# Mutating a minibinder against a TonB C-terminal domain-containing protein

The surface covered by this binder spanned the target's hydrophobic N-terminal helix, several strands and the neighboring loops and helices, with lysines and arginines among the nonpolar side chains. The target was a TonB C-terminal domain-containing protein from Comamonadaceae, and the binder was an 84-residue, four-helix minibinder.

Target sequence: MRFIKTLSCAWAGLLAACGAPGPASTTASVASPGAQPATVAGTGIPIPSSSARAREWSDYKLRAAQRIHAANPGETFAGPLPDPLQSIPVLQVHLNRDGSVRDITVLRTPKQSPQTLEMAMRAIRRAAPFGPVGHLPRPWQFNETFLYNEDLKFQLRSLVEATP

Starting binder: QRRPEDYSDDEFDDLMLAIPFFREAMIRALSADNEEELDAIFRQVEAMIRAAEAEDPEEAREAREYFRVMRERMRRLLRRRAAQ

A model of the two together, with the target as the first chain:
């Protein structure tokens, strides 16, 4: 896969350096508090919770990820994502009106370390309830990607995306 | 060499997650909740491919073919998940 080397360099250049492209970083900062870099160092830089309820699903998803992270001490890792990642389960959390978990749907089953699927489900349930959703559009659900390292500790995609 | 549209959905996702250029975009796209979020990811990938065209047009052309399949698959996936 010859194009991979050249395009990887371009990716890095666009994302990291030339322009810290996180062009997003400037845009995200302007857009909303929910876009702040909540570093995965990450107990939690307090995400803006001055509002009692999330106003939209993007904010709710971010707050839910913060709750999952905080509820699972010793099961998360800090720092850059390894390449490759050990396991990448993707889950959809279905919510009752009060923010309790109604069900968890598996969107992607990991091929390696399949026990991480159950670990991710438990991590979600430890953080429940996630706060009421009756004011948000149906369906009452959100998706999350777990990013496991070799030690079977995780980062959450929503928190990583908010950071850069 | 196989064409990107000839992979099964699972094979395609695994392939894209293994390619450093596409890995981060795939991680983001797999848990996208709405069309706006997905479209933002795609604009980023498109910008990256355009930047790469000046350096290696042949590689950029190949990346566009993989990106086309990625867009079609991720939109299909999002719409299935939203309909449930």
């Amino acid at each position: 896969m010859r194009f991979i080397k050249t395009l990887s360099c371009a990716w890095a250049g666009l994302l990291a350096a030339c322009g810290a492209p996180g062009p997003a970083s400037t845009t995200a900062s302007v857009a909303s508090p929910g876009a702040q870099p909540a570093t995965v160092a990450g107990t939690g830089i307090p995400i803006p919770s001055s509002s009692a309820r999330a106003r939209e699903w993007s904010d709710y998803k971010l707050r839910a990820a913060q709750r999952i992270h905080a509820a699972n001490p010793g099961e998360t890792f800090a720092g850059p994502l390894p390449d490759p990642l050990q396991s990448i389960p993707v889950l959809q959390v279905h919510l009752n009106r009060d923010g309790s978990v109604r069900d968890i749907t598996v969107l992607r089953t990991p091929k390696q370390s399949p026990q991480t699927l159950e670990m991710a489900m438990r991590a979600i349930r430890r953080a429940a309830p996630f706060g009421p959703v009756g004011h948000l559009p149906r369906p009452w659900q959100f998706n999350e990607t777990f990013l496991y390292n070799e030690d079977l500790k995780f980062q959450l995609r929503s928190l990583v995306e908010a950071t850069p | 060499q196989r064409r990107p549209e000839d992979y099964s959905d699972d094979e395609f996702d695994d392939l894209m997650l293994a390619i450093p250029f596409f890995r981060e975009a795939m991680i983001r796209a797999l848990s996208a909740d709405n069309e706006e979020e997905l479209d933002a990811i795609f604009r980023q990938v498109e910008a990256m491919i355009r930047a790469a065209e000046a350096e290696d047009p042949e590689e950029a052309r190949e990346a566009r073919e993989y990106f086309r399949v990625m867009r079609e698959r991720m939109r299909r996936l999002l719409r299935r998940r939203a309909a449930q």

All structures and binding outcomes here were predicted by computer, and none came from an assay. Each variant was made from, and compared with, the best design up to that point, called the baseline. Mutations were always in the binder.

## Variant 1: Asp13 to Glu

When Asp13 to Glu was introduced, predicted binding improved. In helix 1, aspartate had made no steady target contact, whereas glutamate formed a salt bridge with target Arg108. The extra methylene probably brought the charge within reach. Glu13 was kept.

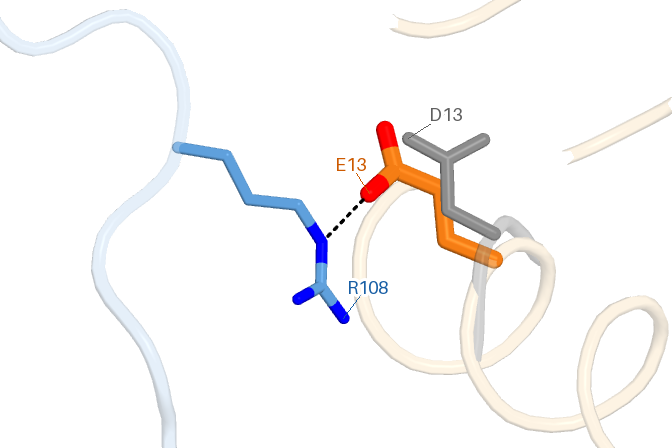
Asp13 to Glu beside target Arg108, with the old side chain gray, the new one orange and target residues blue. The close-ups each come from a single predicted structure, whose polar contacts are dashed; the discussion ignores those that don't recur across predictions.

## Variant 2: Asp33 to Glu

Asp33 to Glu yielded a binder predicted to grip more firmly than the baseline. This loop residue kept its salt bridge with target Lys61 and its hydrogen bond to the backbone of target Asn143. It traded a further hydrogen bond for packing against target Phe142 and Asn143, suggesting that the longer chain fitted the strand better. Glu33 was kept.

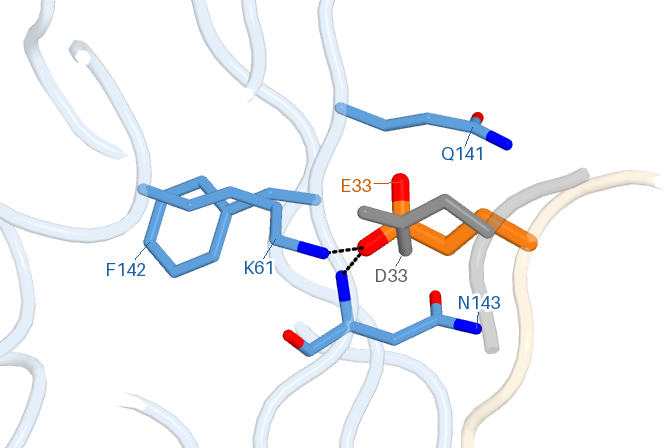
Asp33 to Glu with target Lys61, Phe142 and Asn143.

## Variant 3: Glu24 to Met

Judged against the baseline, Glu24 to Met conferred better computed binding. The helix 2 glutamate had rested against target Trp11, while methionine only grazed target Leu81 and Val160. Removing a charge from nonpolar surroundings may have mattered more than new packing. Met24 was carried forward.

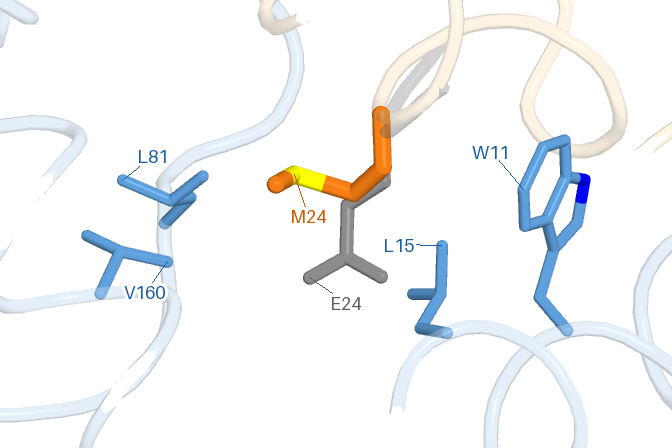
Glu24 to Met with target Trp11, Leu81 and Val160.

## Variant 4: Leu17 to Phe, Glu59 to Ser, Arg81 to Met

Leu17 to Phe, Glu59 to Ser and Arg81 to Met were together predicted to be highly detrimental. Phe17 added contact with target Leu85, Ser59 exchanged packing against target Arg2 for hydrogen bonds to target Phe3 and Thr6, and Met81 lost the hydrogen bond to target Leu107's backbone. Binder Asp14 also lost its salt bridge with target Arg108. No single mutation could be blamed, and all were dropped.

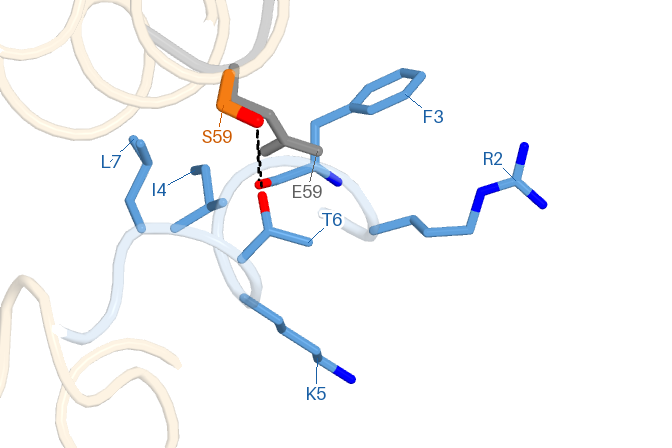
Glu59 to Ser with target Arg2, Phe3, Thr6 and Leu7.

## Variant 5: Glu59 to Asp

The Glu59 to Asp mutation left predicted affinity about the same. The shorter helix 4 side chain gave up target Leu7 but hydrogen-bonded to the backbone of target Arg2 and Phe3, perhaps an even trade. Glu59 stayed.

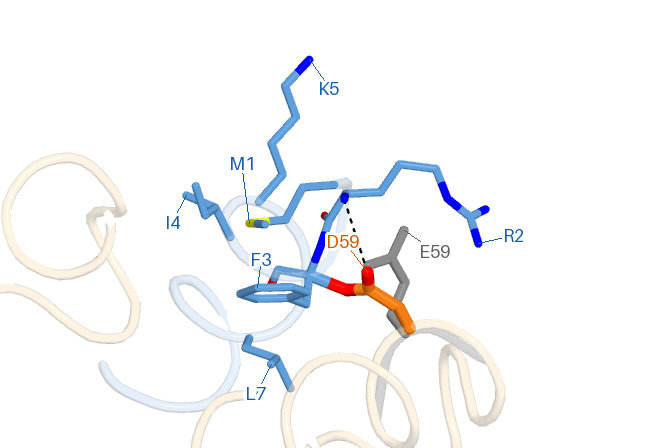
Glu59 to Asp with target Arg2, Phe3 and Leu7.

## Variant 6: Asp14 to Asn

For Asp14 to Asn, the modelled effect was unfavorable. The helix 1 aspartate had formed salt bridges with target Arg108 and Lys111, but asparagine offered only a hydrogen bond to that arginine. Since the side chains are similar in size, lost charge was the likely cause. Asp14 stayed.

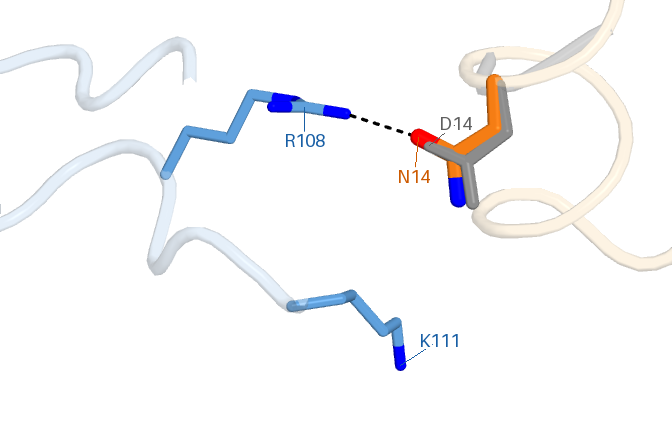
Asp14 to Asn with target Arg108 and Lys111, the old binder laid onto the new pose.

## Variant 7: Phe21 to Leu, Arg23 to Lys, Leu77 to Ile

When Phe21 to Leu, Arg23 to Lys and Leu77 to Ile were introduced, predicted binding fell sharply. In helix 2, Leu21 lost contact with target Leu7 and a backbone hydrogen bond to target Trp11. Lys23 lost the salt bridge with target Asp83 but touched target Leu85. Position 77 made no steady target contact in either form. The effects could not be separated, and the baseline stood.

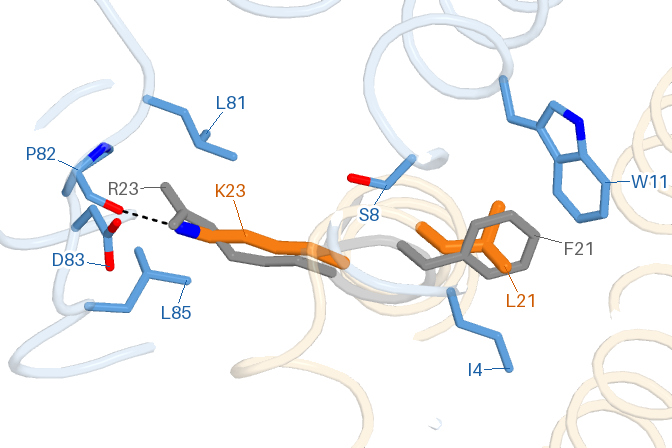
Phe21 to Leu and Arg23 to Lys with target Trp11, Pro82, Asp83 and Leu85.

## Variant 8: Gln1 to Pro, Phe21 to Leu, Ser31 to Gly

Gln1 to Pro, Phe21 to Leu and Ser31 to Gly gave a binder expected to hold the target more tightly. Position 1 stayed out of the interface, and Leu21 kept target Leu7 while losing target Trp11. Gly31 retained a backbone hydrogen bond to target Asn143 but shed serine's bonds to target Thr145 and Arg157.

Nearby, binder Ile27 gained packing against target Leu81 and Leu85. Helix 2 may have settled more snugly, though no mutation could be credited alone. All three were carried forward.

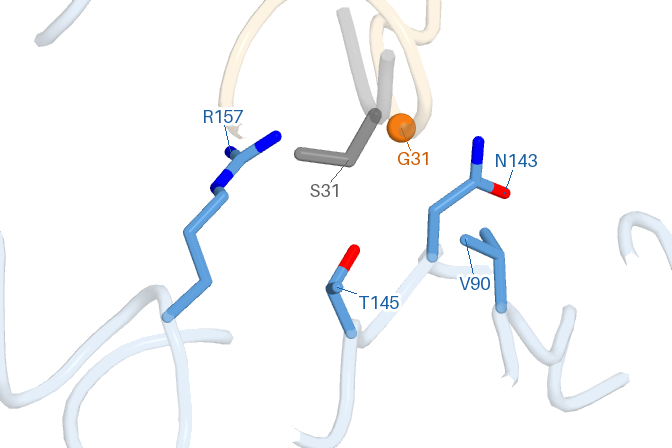
Ser31 to Gly with target Asn143, Thr145 and Arg157.

## Variant 9: Ile27 to Gln

Against the new baseline, Ile27 to Gln conferred much weaker predicted binding. Isoleucine had nestled among target Leu81, Leu85, Leu147 and Arg157. Glutamine hydrogen-bonded to the arginine but lost target Leu81 and Leu85. A polar amide probably suited this greasy patch poorly, and Ile27 stayed.

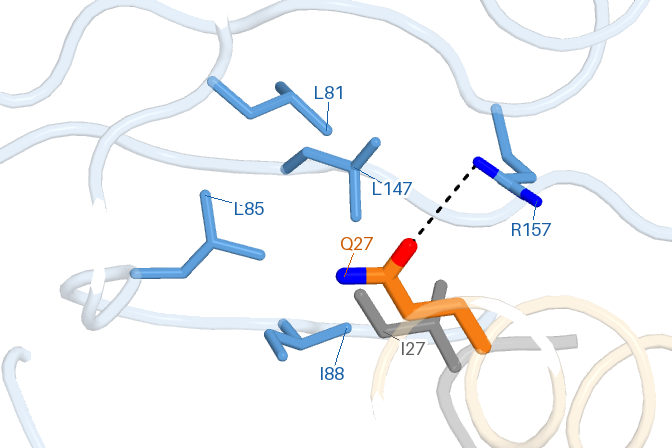
Ile27 to Gln with target Leu81, Leu85, Leu147 and Arg157.

## Variant 10: Ile19 to Val, Met48 to Glu, Glu59 to Lys

Ile19 to Val, Met48 to Glu and Glu59 to Lys were together predicted to be roughly neutral. The binder nevertheless shifted, taking position 19 from target Met1, Phe3 and Ile4 to target Trp11. Glu48 and Lys59 only brushed the target, while binder Leu15 found target Leu7. New contacts may have offset those lost. None of the mutations was kept.

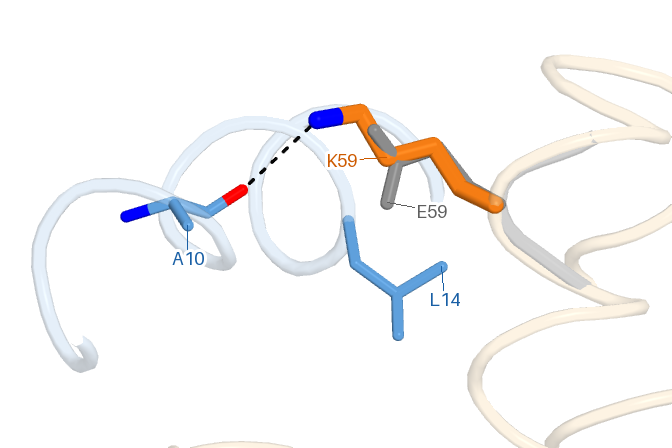
Glu59 to Lys with target Ala10 and Leu14, the old binder laid onto the new pose.

## Variant 11: Glu59 to Asp

The Glu59 to Asp mutation, now made on variant 8, again spared predicted affinity. Aspartate lost the salt bridge with target Arg2 but gained packing and a hydrogen bond at target Ile4, possibly in compensation. Glu59 stayed.

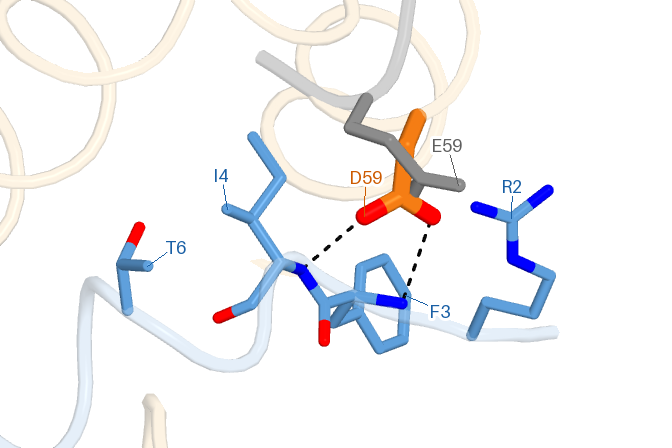
Glu59 to Asp with target Arg2, Phe3 and Ile4.

## Variant 12: Asp56 to Leu

For Asp56 to Leu, the computed effect was about neutral. This loop position had skimmed target Thr6 and now skimmed target Leu7 and Ala10, probably too loosely for a hydrophobic side chain to help. Asp56 stayed.

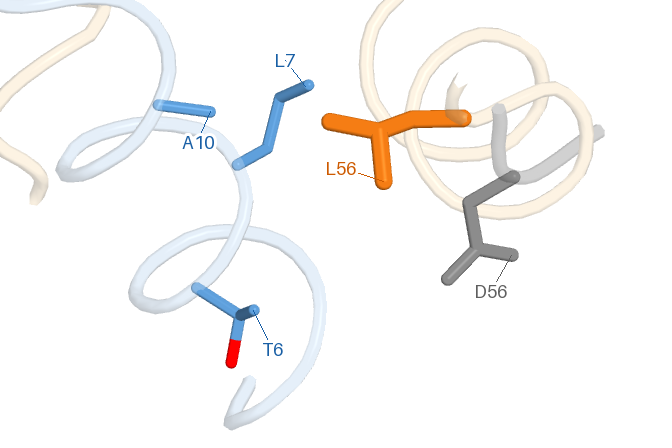
Asp56 to Leu with target Thr6, Leu7 and Ala10.

## Variant 13: Arg23 to Lys

When Arg23 to Lys was introduced alone, predicted binding held steady. Lysine kept target Leu85 and exchanged contact with target Leu81 for a hydrogen bond to target Pro82's backbone. Leu21 and Lys23 were thus compatible here, so variant 7's decline may have involved Ile77 or its different baseline. Arg23 stayed.

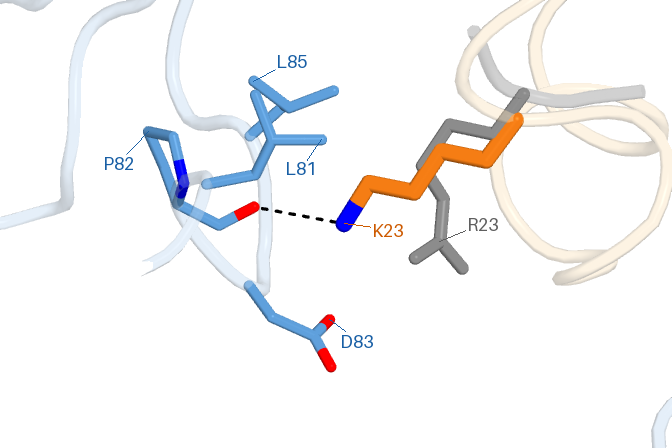
Arg23 to Lys with target Leu81, Pro82 and Leu85.

## Variant 14: Leu21 to Phe

Leu21 to Phe yielded a binder modelled to grip about as firmly as the baseline. Both side chains lay against target Leu7. This reversal suggested that variant 8 owed little of its gain to Leu21, which nonetheless stayed.

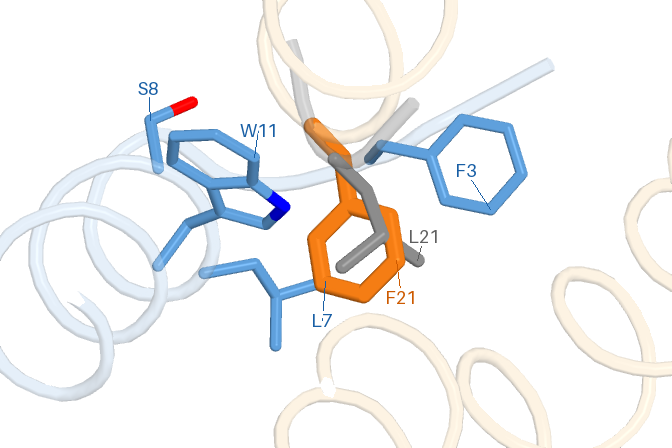
Leu21 to Phe with target Phe3, Leu7 and Trp11.

## Variant 15: Glu36 to Ala

Compared with the baseline, Glu36 to Ala brought little change in predicted binding. Neither residue at this helix 3 position made steady contact with the target, and Glu36 stayed.

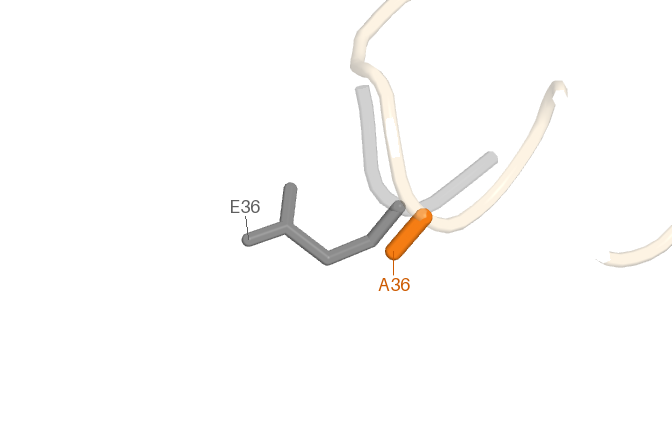
Glu36 to Ala, with no target residue near enough to draw.

## Variant 16: Ala52 to Leu

Ala52 to Leu was predicted to be essentially neutral. The helix 3 alanine had touched target Leu7, whereas the larger leucine made no lasting target contact, so that packing seemed dispensable. Ala52 stayed.

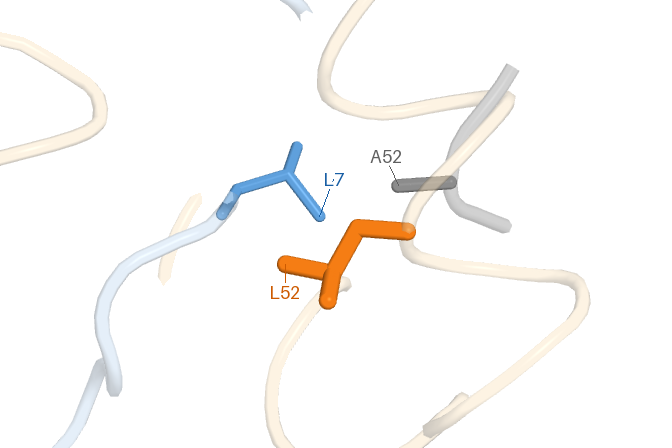
Ala52 to Leu with target Leu7.

## Variant 17: Glu62 to Leu

The Glu62 to Leu mutation roughly preserved computed affinity. Both side chains leaned from helix 4 onto target Phe3, suggesting that this contact did not need a charge. Glu62 stayed.

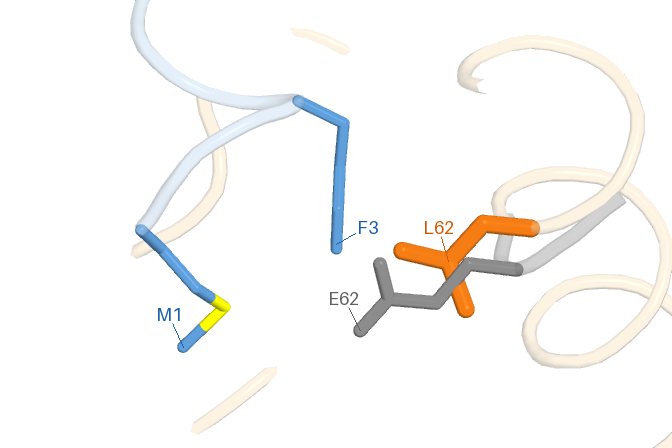
Glu62 to Leu with target Met1 and Phe3.

## Variant 18: Arg28 to Lys

For Arg28 to Lys, the predicted effect was close to neutral. The helix 2 lysine lost the salt bridge with target Glu161 but still packed there and kept the backbone hydrogen bond to target Arg157, which apparently sufficed. Arg28 stayed.

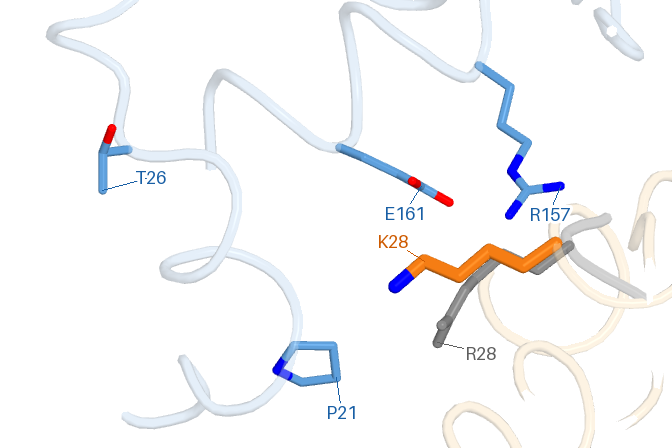
Arg28 to Lys with target Arg157 and Glu161.

## The resulting design

Variant 8 was the best design, with far better predicted binding than the start. It carried Gln1 to Pro, Asp13 to Glu, Phe21 to Leu, Glu24 to Met, Ser31 to Gly and Asp33 to Glu, and its interface was modelled with confidence.

Final binder: PRRPEDYSDDEFEDLMLAIPLFRMAMIRALGAENEEELDAIFRQVEAMIRAAEAEDPEEAREAREYFRVMRERMRRLLRRRAAQ

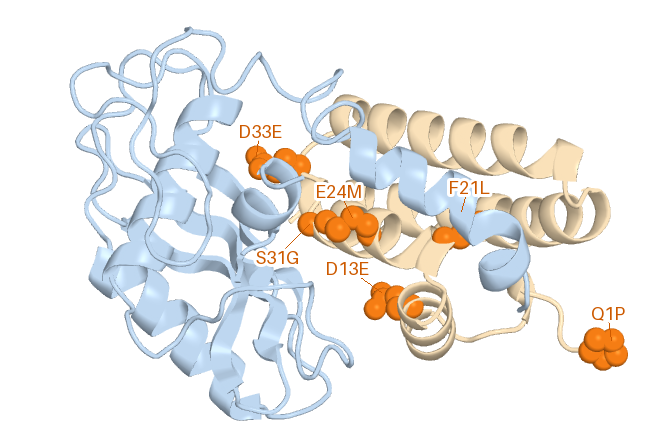
The final complex, with the target pale blue, the binder pale orange and side chains that differ from the start as orange spheres.

## What this target wants from a binder

The predictions favored acidic side chains facing the target's basic ones: Glu13 and Asp14 near target Arg108 and Lys111, and Glu33 near target Lys61 and Asn143. On helix 2 they favored nonpolar residues, with Ile27 in the target's leucine patch and methionine over glutamate at position 24. Gly31 belonged to an improved variant but was never tested alone.

Binder positions 21, 52, 59 and 62, along the target's N-terminal segment, tolerated the single substitutions tried, and positions 23 and 28 accepted lysine. The clearest changes to avoid, according to the predictions, were neutralizing Asp14 and putting a polar side chain in place of Ile27.